Q: What are the starting sequences, and how does the antibody sit?

A: The target is a DUF2200 domain-containing protein from Cyclobacterium qasimii: MHQVIEWLTGYDEKQQQALIASKATFETFFQQATLNPNVHLIKGLICGYRVEEITNQLTQQVRWLNKLVDELAKGKKMEKIMRVN

The starting antibody Fv is: VH: DVQLQESGPSLVKPSQTLSLTCSVTGDSILVLTSSWIRKFPGNRLEYMGYVKSSGSTYYNPSLKSRISITRDTSKNQYYLDLNSVTTEDTATYYCANRSLSYWGQGTLVTVSA VL: DIVLTQSPATLSVTPGNSVSLSCRASQSIYFMLHWYQQKSHESPRLLIKYARWSVSGIPSRFSGSGSGTDFTLSINSVETEDFGMYFCQQAYSEPLTFGGGTKLEIK

This is the structural model for those sequences.
Amino acid sequence: MHQVIEWLTGYDEKQQQALIASKATFETFFQQATLNPNVHLIKGLICGYRVEEITNQLTQQVRWLNKLVDELAKGKKMEKIMRVN
Amino acid sequence: DVQLQESGPSLVKPSQTLSLTCSVTGDSILVLTSSWIRKFPGNRLEYMGYVKSSGSTYYNPSLKSRISITRDTSKNQYYLDLNSVTTEDTATYYCANRSLSYWGQGTLVTVSA
Amino acid sequence: DIVLTQSPATLSVTPGNSVSLSCRASQSIYFMLHWYQQKSHESPRLLIKYARWSVSGIPSRFSGSGSGTDFTLSINSVETEDFGMYFCQQAYSEPLTFGGGTKLEIK
């Protein structure tokens, strides 16, 4: 879990724990994130929407996270979740 | 609310090592990775490298043989060492967080005989 | 290294008018581009991240657009406090690189 979040956002485990403990909103959480340069490779459906087609900034970031977490929960290998170009 | 402050000598002689410190105060959890950037006379910016809280580093290949970036997490301090400097290393040096959204004020370092 | 070419080098504008600043990348960087303002004797200030995303505390008159290789920073109704240097920076490939800058000055 924390490895996927770190890949997506650049936050290490300490930063993740501090943001969770402070009950940060998704807006606050993503405000200082360093997005992985390969996020454009995250594609497919989550909650009925294709993540690559979302135009709203915060919505897309949240759906990227949801997509990757769903893949992890379904047993996808970490090497496939962490997209490479 | 986080603040970064560069410190170190403003004048360094050629062939010596340029050594700078970045001190982080406030919400330091937002700056667990520290980057160094320099601005040359003439407004050219160069990304130098970073160190993560883990100690892992990245160095710009243009500087790889001369640069070292280290940290002391107990002091919330990050260090830049640039060896074998020349007058071409004269620049304003900045520290910043990984996303480059928080910057220090910058410190001018002149390399002169 | 990915080269970012900014144009024009200098842009003169009367306050109240709108301007657009250009940044062109030597290869596709998708949306991985940031814009910074730097006034005299100050450090860079992040204005826009990831081509078009707003940054907290930045006036809404600043907006960004573009993807791939061509990017634009727009300033609607320029104010006197907006004069200074503007830099783009790519966040796609290491080493991170900056454009040469556009100086925004009073006409």
């Amino acid at each position: 879990m924390h490895q996927v979040i770190e890949w997506l956002t650049g936050y290490d485990e300490k930063q993740q724990q501090a943001l969770i403990a402070s009950k940060a909103t998704f807006e606050t959480f993503f405000q200082q994130a360093t997005l992985n340069p390969n996020v454009h490779l995250i594609k497919g459906l989550i909650c009925g929407y294709r993540v690559e087609e979302i135009t709203n900034q915060l919505t897309q970031q949240v759906r990227w996270l949801n997509k990757l977490v769903d893949e992890l929960a379904k047993g996808k290998k970490m090497e496939k979740i962490m997209r490479v170009n | 609310d986080v603040q970064l402050q560069e410190s170190g000598p403003s004048l360094v002689k050629p062939s010596q090592t340029l050594s700078l410190t970045c001190s982080v105060t406030g919400d330091s959890i937002l700056v667990l990775t520290s980057s160094w950037i320099r601005k040359f006379p003439g407004n050219r910016l160069e990304y130098m490298g970073y160190v993560k809280s883990s100690g892992s580093t990245y160095y710009n290949p243009s500087l790889k043989s001369r640069i070292s970036i280290t940290r002391d997490t107990s002091k919330n301090q990050y260090y830049l060492d640039l060896n074998s400097v020349t007058t071409e290393d004269t620049a304003t040096y900045y520290c910043a967080n990984r996303s480059l959204s928080y910057w220090g004020q910058g410190t001018l370092v002149t390399v002169s005989a | 290294d990915i080269v970012l070419t900014q144009s024009p080098a200098t842009l003169s504008v009367t306050p109240g008018n709108s301007v657009s600043l250009s940044c062109r990348a030597s290869q596709s960087i998708y949306f991985m581009l940031h814009w910074y303002q730097q006034k005299s004797h100050e450090s860079p200030r992040l204005l826009i991240k990831y081509a078009r995303w707003s940054v907290s505390g930045i006036p809404s008159r600043f907006s960004g657009s573009g993807s791939g290789t061509d990017f634009t920073l727009s300033i609607n109704s320029v104010e006197t406090e907006d004069f200074g240097m503007y830099f783009c920076q790519q966040a796609y490939s290491e080493p991170l690189t900056f454009g040469g800058g556009t100086k925004l000055e009073i006409k």

Structures and outcomes all come from computational prediction, not measurement. Numbering is sequential along each chain. HC and LC mark the antibody's heavy and light chains; unmarked residues are the target's.

HC CDR-H1 lies against the helix bearing Gln15 and Ala18, while CDR-H3 meets the loop at Gln32 and Thr34. The LC covers Leu35, Pro37 and His40, and reaches the helix bearing Gln57 and Trp64. This design is the first baseline.

Q: Round 1 puts valine in place of HC Leu32, which packs on Gln15, and methionine in place of HC Asn97, which grazes Gln32. Does this weaken or strengthen binding?

A: It weakens predicted binding greatly. No reliable pose emerges, so contacts cannot explain why.

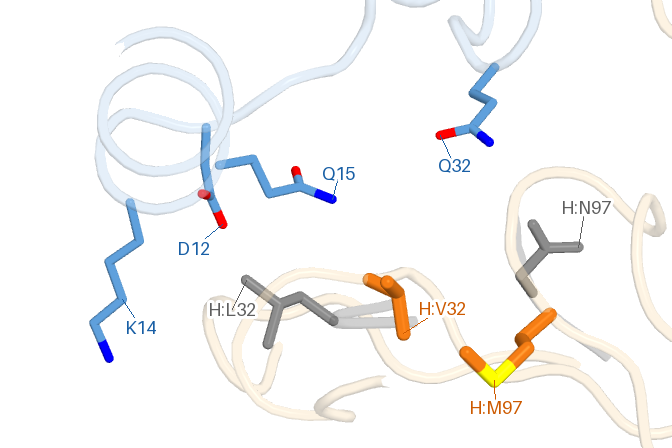
Valine at HC 32 and methionine at HC 97 near Gln15 and Gln32, with old side chains gray, new ones orange and target residues blue. Only one of the repeated predictions is pictured each time, with dashes for its possible hydrogen bonds; the text follows the consensus of the predictions, so the two can differ.

Q: Round 2 tries isoleucine in place of both HC Leu30, which grazes Gln15, and HC Val31, which lacks steady contact, plus methionine in place of LC Phe31, which packs on Val39 and Trp64. Could this weaken the interaction?

A: Unlikely; it should strengthen it, and becomes the baseline. HC Ile30 packs on Leu19 and Gln32, its backbone hydrogen-bonding to Gln15. HC Ile31 brushes Gln32, and LC Met31 keeps Trp64. Better hydrophobic packing may help, though no substitution is isolated.

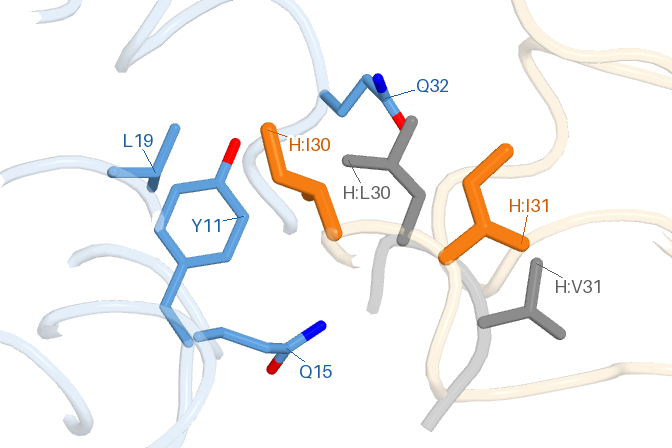
Isoleucines at HC 30 and 31 near Gln15, Leu19 and Gln32.

Q: Round 3 has glutamate in place of HC Thr33, which grazes Gln15, and histidine in place of LC Tyr30, which packs on His40 and hydrogen-bonds to Asn85. Is that an improvement?

A: No, a predicted regression. LC His30 hydrogen-bonds to His40 and HC Glu33 to Gln15, but the glutamate sits near Asp12, where like charges probably repel.

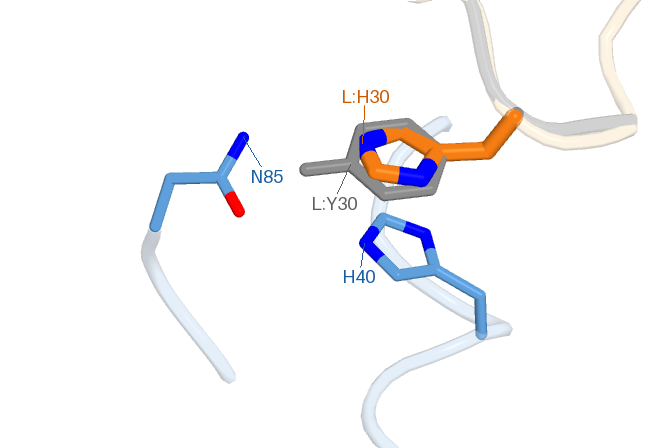
Histidine at LC 30 with His40 and Asn85.

Q: Round 4 pairs the same histidine in place of LC Tyr30 with phenylalanine in place of HC Leu32, which packs on Gln15. Better, worse or tie?

A: Better, as predicted binding goes, and both are kept. LC His30 again packs on and hydrogen-bonds to His40, while HC Phe32 only skims Gln15. That points to glutamate as the previous round's likelier problem.

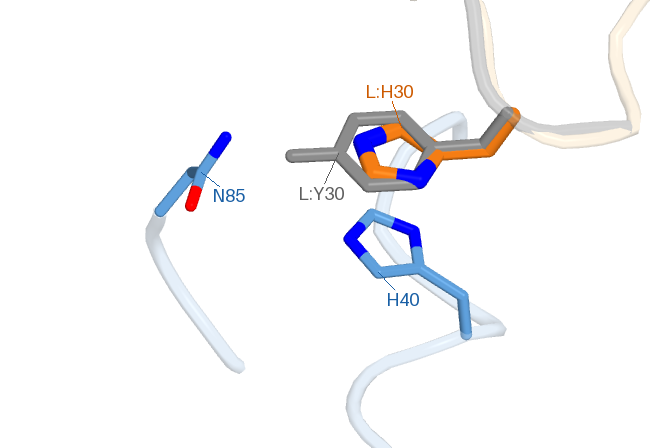
Histidine at LC 30 beside His40 and Asn85.

Q: Round 5 puts leucine in place of HC Phe32, arginine in place of HC Tyr102 and threonine in place of LC Ser54. The tyrosine packs on Gln32; the others graze Gln15 and Gln57, respectively. Weaker or stronger?

A: Weaker, by prediction. HC Arg102 only brushes Gln32 and the other contacts hardly change, so lost aromatic packing may be responsible.

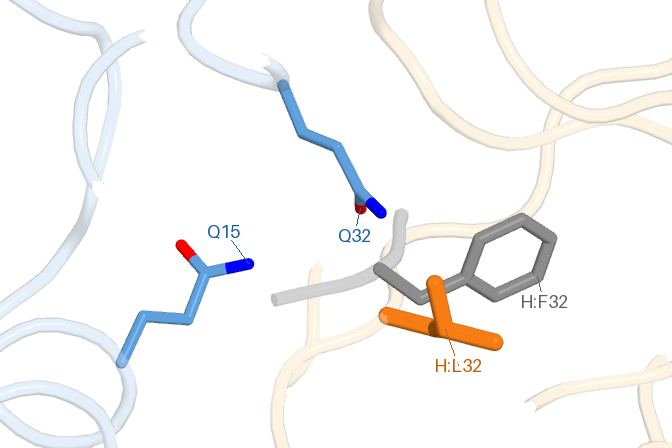
Leucine at HC 32 with Gln15 and Gln32.

Q: Round 6 tries asparagine in place of HC Thr33, which grazes Gln15, and tryptophan in place of LC Met32, which packs on Pro37. Could binding suffer?

A: Yes, it likely weakens greatly. HC Asn33 hydrogen-bonds to Gln15 and LC Trp32 spreads across Leu35 to Val39, but hydrogen bonds to Gly10, Gln31 and Gln32 disappear elsewhere. The bulky ring may shift the fit.

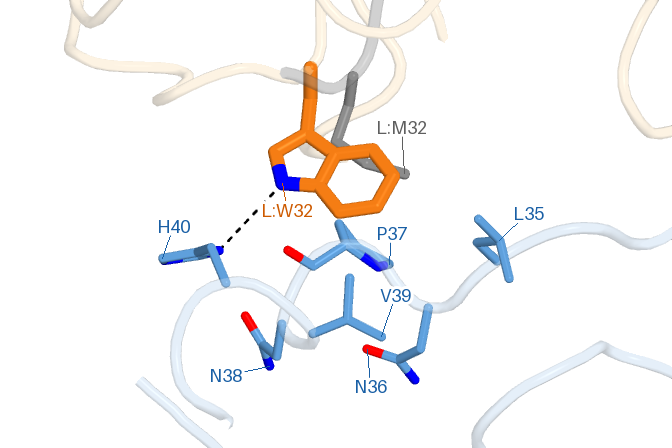
Tryptophan at LC 32 near Leu35, Pro37 and Val39.

Q: Round 7 has tyrosine in place of both HC Ser99, hydrogen-bonded to Gln32, and LC His30, hydrogen-bonded to His40. Does binding improve?

A: No, a large predicted regression. LC Tyr30 regains Asn85, but both original bonds go. HC Tyr99 merely skims Gln31 to Thr34, perhaps too large to nestle there.

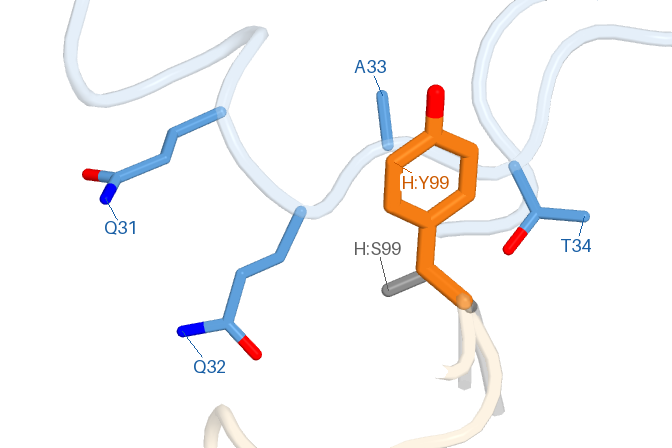
Tyrosine at HC 99 near Gln31 through Thr34.

Q: Round 8 puts tyrosine in place of HC Ile30, threonine in place of HC Ile31 and leucine in place of LC His30. These currently pack on Ala18, Leu19 and His40, respectively. How would you tag it?

A: Far worse in the prediction. HC Tyr30 hardly reaches Ala18, HC Thr31 trades Leu19 for Ala18, and LC Leu30 packs on Pro37 and His40 without hydrogen bonding. Any of these could contribute.

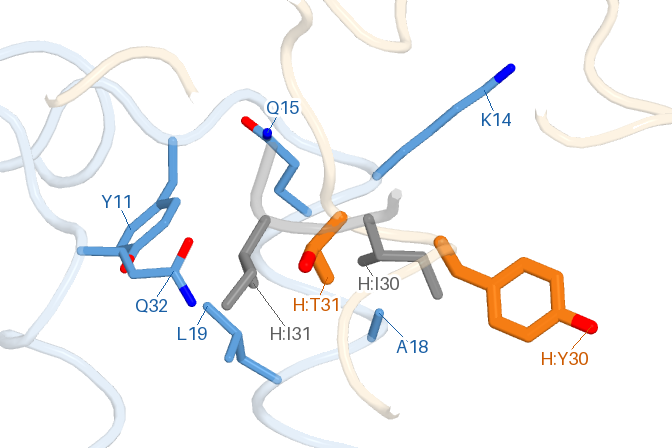
Tyrosine at HC 30 and threonine at HC 31 near Ala18 and Leu19.

Q: Round 9 tries threonine in place of HC Ile30, on Ala18, and histidine in place of HC Ser53, hydrogen-bonded to Asp12 from CDR-H2. Does binding weaken or strengthen?

A: It is expected to weaken sharply. HC Thr30 just grazes Ala18, and HC His53 loses Asp12 and skims Gln15, plausibly loosening two footholds.

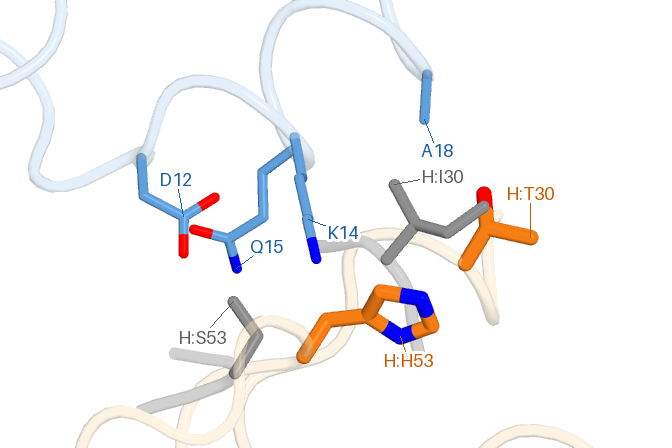
Threonine at HC 30 and histidine at HC 53 near Asp12 and Ala18.

Q: Round 10 has leucine in place of HC Ile30, valine in place of HC Ile31 and phenylalanine in place of LC Met31, changing the partners of Ala18, Leu19 and Trp64. Could that weaken the interaction?

A: Yes, likely by a lot. LC Phe31 adds Val39 and His40, but HC Leu30 shifts to Tyr11 and Gln32, and HC Val31 loses steady contact. This reversal supports round 2's trio as a group.

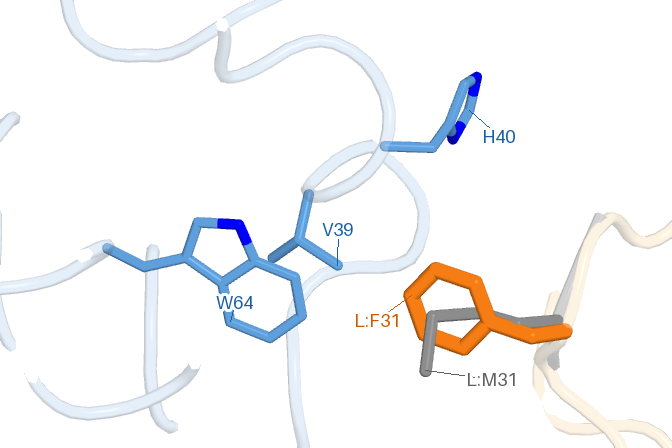
Phenylalanine at LC 31 with Val39, His40 and Trp64.

Q: Round 11 puts threonine in place of HC Ile30, on Ala18, and arginine in place of LC Tyr50, which packs on Leu35 and hydrogen-bonds to its backbone. An improvement?

A: No, a steep predicted regression, without a trustworthy pose. Charge may suit Leu35 poorly, but the threonine also featured in round 9's decline.

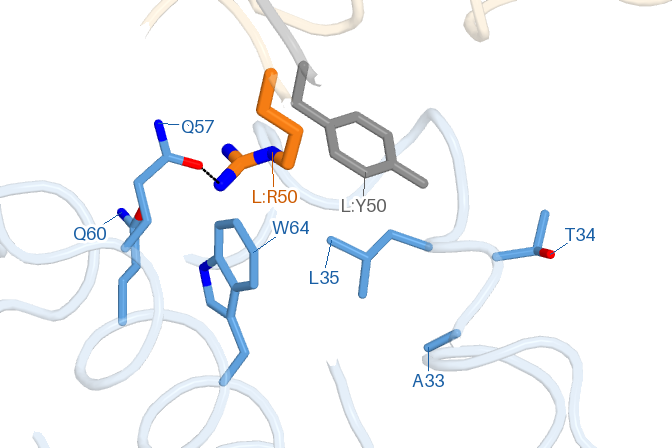
Arginine at LC 50 near Thr34 and Leu35.

Q: Round 12 tries tryptophan in place of HC Ile31, on Leu19; tyrosine in place of HC Phe32, grazing Gln15; and glycine in place of HC Ser54, grazing Asp12. Better, worse or tie?

A: Much worse, computationally. The pose is uncertain, so crowding against the helix is only a guess.

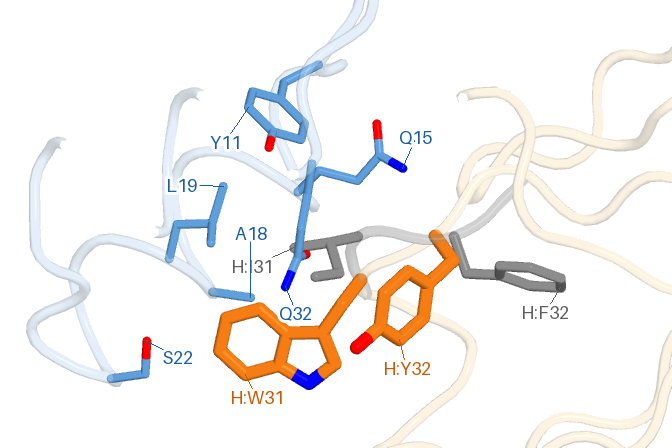
Tryptophan at HC 31 and tyrosine at HC 32 near Gln15 and Leu19.

Q: Round 13 has leucine in place of HC Ser28, which lacks steady contact, and asparagine in place of HC Ser99, hydrogen-bonded to Gln32. Weaker or stronger?

A: Stronger, the prediction says, and both join the baseline. HC Asn99 packs on Gln32 and hydrogen-bonds to the backbone of Gln31, Gln32 and Ala33; its short amide seems well matched to that stretch. HC Leu28 brushes Ala18, Leu19, Ser22 and Thr28 and may contribute too.

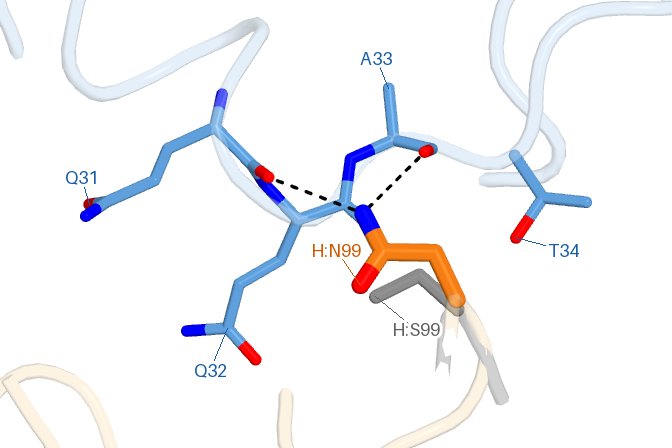
Asparagine at HC 99 with Gln31, Gln32 and Ala33.

Q: Round 14 puts glutamine in place of HC Leu28, which brushes that patch; phenylalanine in place of HC Ile31, on Gln15 and Leu19; and serine in place of the backbone-bonded HC Asn99. Could binding weaken?

A: Yes, it likely weakens severely. HC Gln28 lacks steady contact, HC Phe31 packs on Ala18 instead, and HC Ser99 loses the backbone bonds. The cost may be shared.

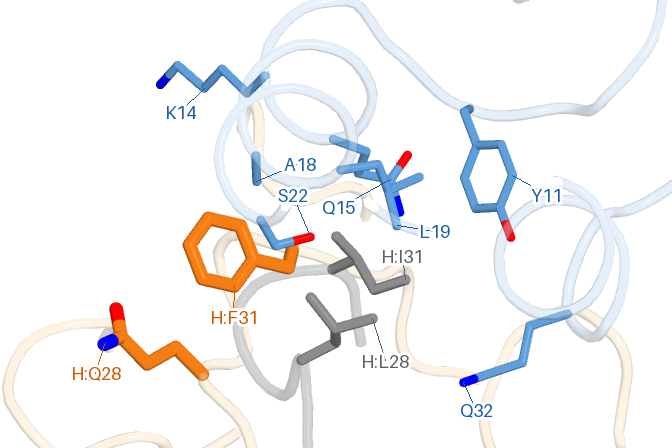
Glutamine at HC 28 and phenylalanine at HC 31 near Gln15, Ala18 and Leu19.

Q: Round 15 tries valine in place of that same HC Asn99; histidine in place of framework LC Lys49, grazing Gln31 and Gln57; and tyrosine in place of LC Trp53, which covers Leu35, Gln57, Gln61 and Trp64. Is it an improvement?

A: No, a predicted regression. LC His49 hydrogen-bonds to Gln57 and LC Tyr53 to the Thr55 backbone. That apparently cannot offset the smaller ring's narrower packing and a valine side chain unable to hydrogen-bond.

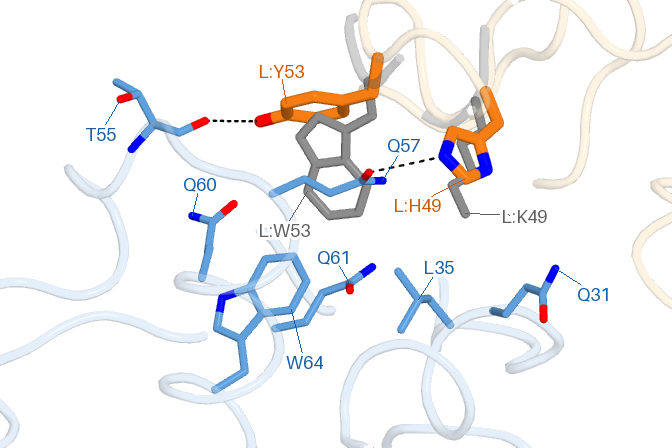
Histidine at LC 49 and tyrosine at LC 53 near Thr55 and Gln57.

Q: Round 16 has proline in place of HC Leu28, brushing the Leu19 patch; tyrosine in place of HC Arg98, which packs on Thr34 and hydrogen-bonds to the Gly10 backbone; and phenylalanine in place of LC Trp53, spanning Leu35 to Trp64. Your tag?

A: Far worse, as modelled. HC Pro28 loses steady contact, HC Tyr98 loses Gly10 and LC Phe53 loses Leu35, probably outweighing new LC hydrogen bonds to Gln57 and Gln60.

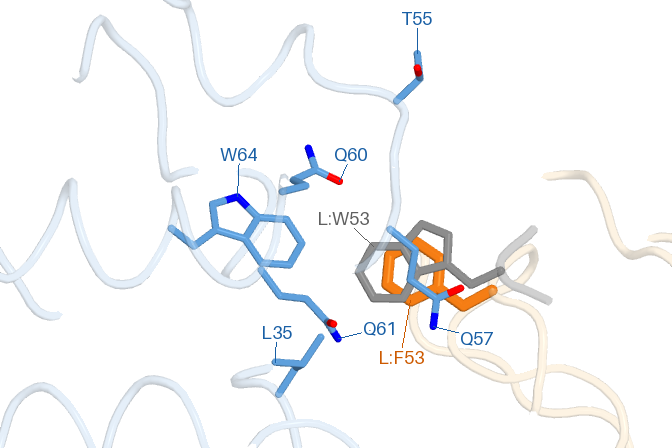
Phenylalanine at LC 53 with Leu35, Gln57, Gln61 and Trp64.

Q: Round 17 puts glutamine in place of the backbone-bonded HC Asn99, and tyrosine in place of LC Lys49, grazing Gln31 and Gln57. Does this weaken or strengthen binding?

A: It weakens predicted binding greatly. LC Tyr49 packs on and hydrogen-bonds to Gln57, but HC Gln99 keeps only packing on Gln32. One extra methylene may misplace the amide.

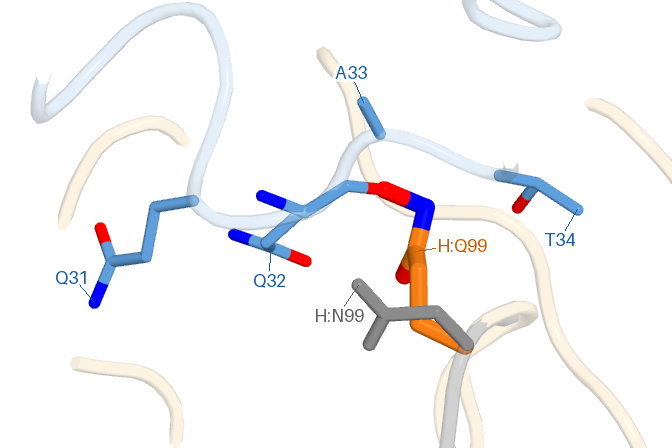
Glutamine at HC 99 near Gln31, Gln32 and Ala33.

Q: Which design is best overall?

A: Round 13's, which also carries the substitutions of rounds 2 and 4. It has a confident pose and is predicted to bind far better than the start: VH: DVQLQESGPSLVKPSQTLSLTCSVTGDLIIIFTSSWIRKFPGNRLEYMGYVKSSGSTYYNPSLKSRISITRDTSKNQYYLDLNSVTTEDTATYYCANRNLSYWGQGTLVTVSA VL: DIVLTQSPATLSVTPGNSVSLSCRASQSIHMMLHWYQQKSHESPRLLIKYARWSVSGIPSRFSGSGSGTDFTLSINSVETEDFGMYFCQQAYSEPLTFGGGTKLEIK

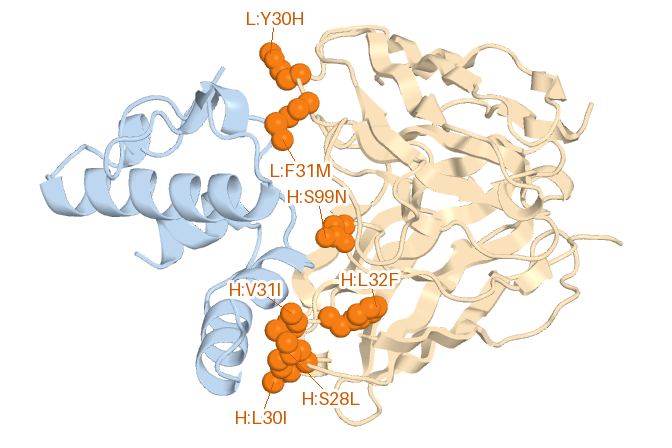
The final complex, with target pale blue, binder pale orange and changed side chains as orange spheres.

Q: What does this target want from a binder?

A: The predictions favor isoleucines at HC 30 and 31 against Ala18 and Leu19, with Leu28 and Phe32 on the same chain. Around Gln31 to Thr34, they favor short amides at HC 97 and 99, aromatic HC Tyr102, and HC Arg98, which also reaches Gly10. They favor LC His30 against His40, LC Met31 on Trp64, LC Met32 on Pro37, and the aromatics LC Tyr50 and LC Trp53 over Leu35.

Substitutions came in groups, so individual preferences remain inferences. The predictions argue against negative charge near Asp12, bulky rings at HC 30, 31 or 99 or LC 32, smaller rings at LC 53, and new contacts bought by giving up backbone hydrogen bonds at HC 98 or 99.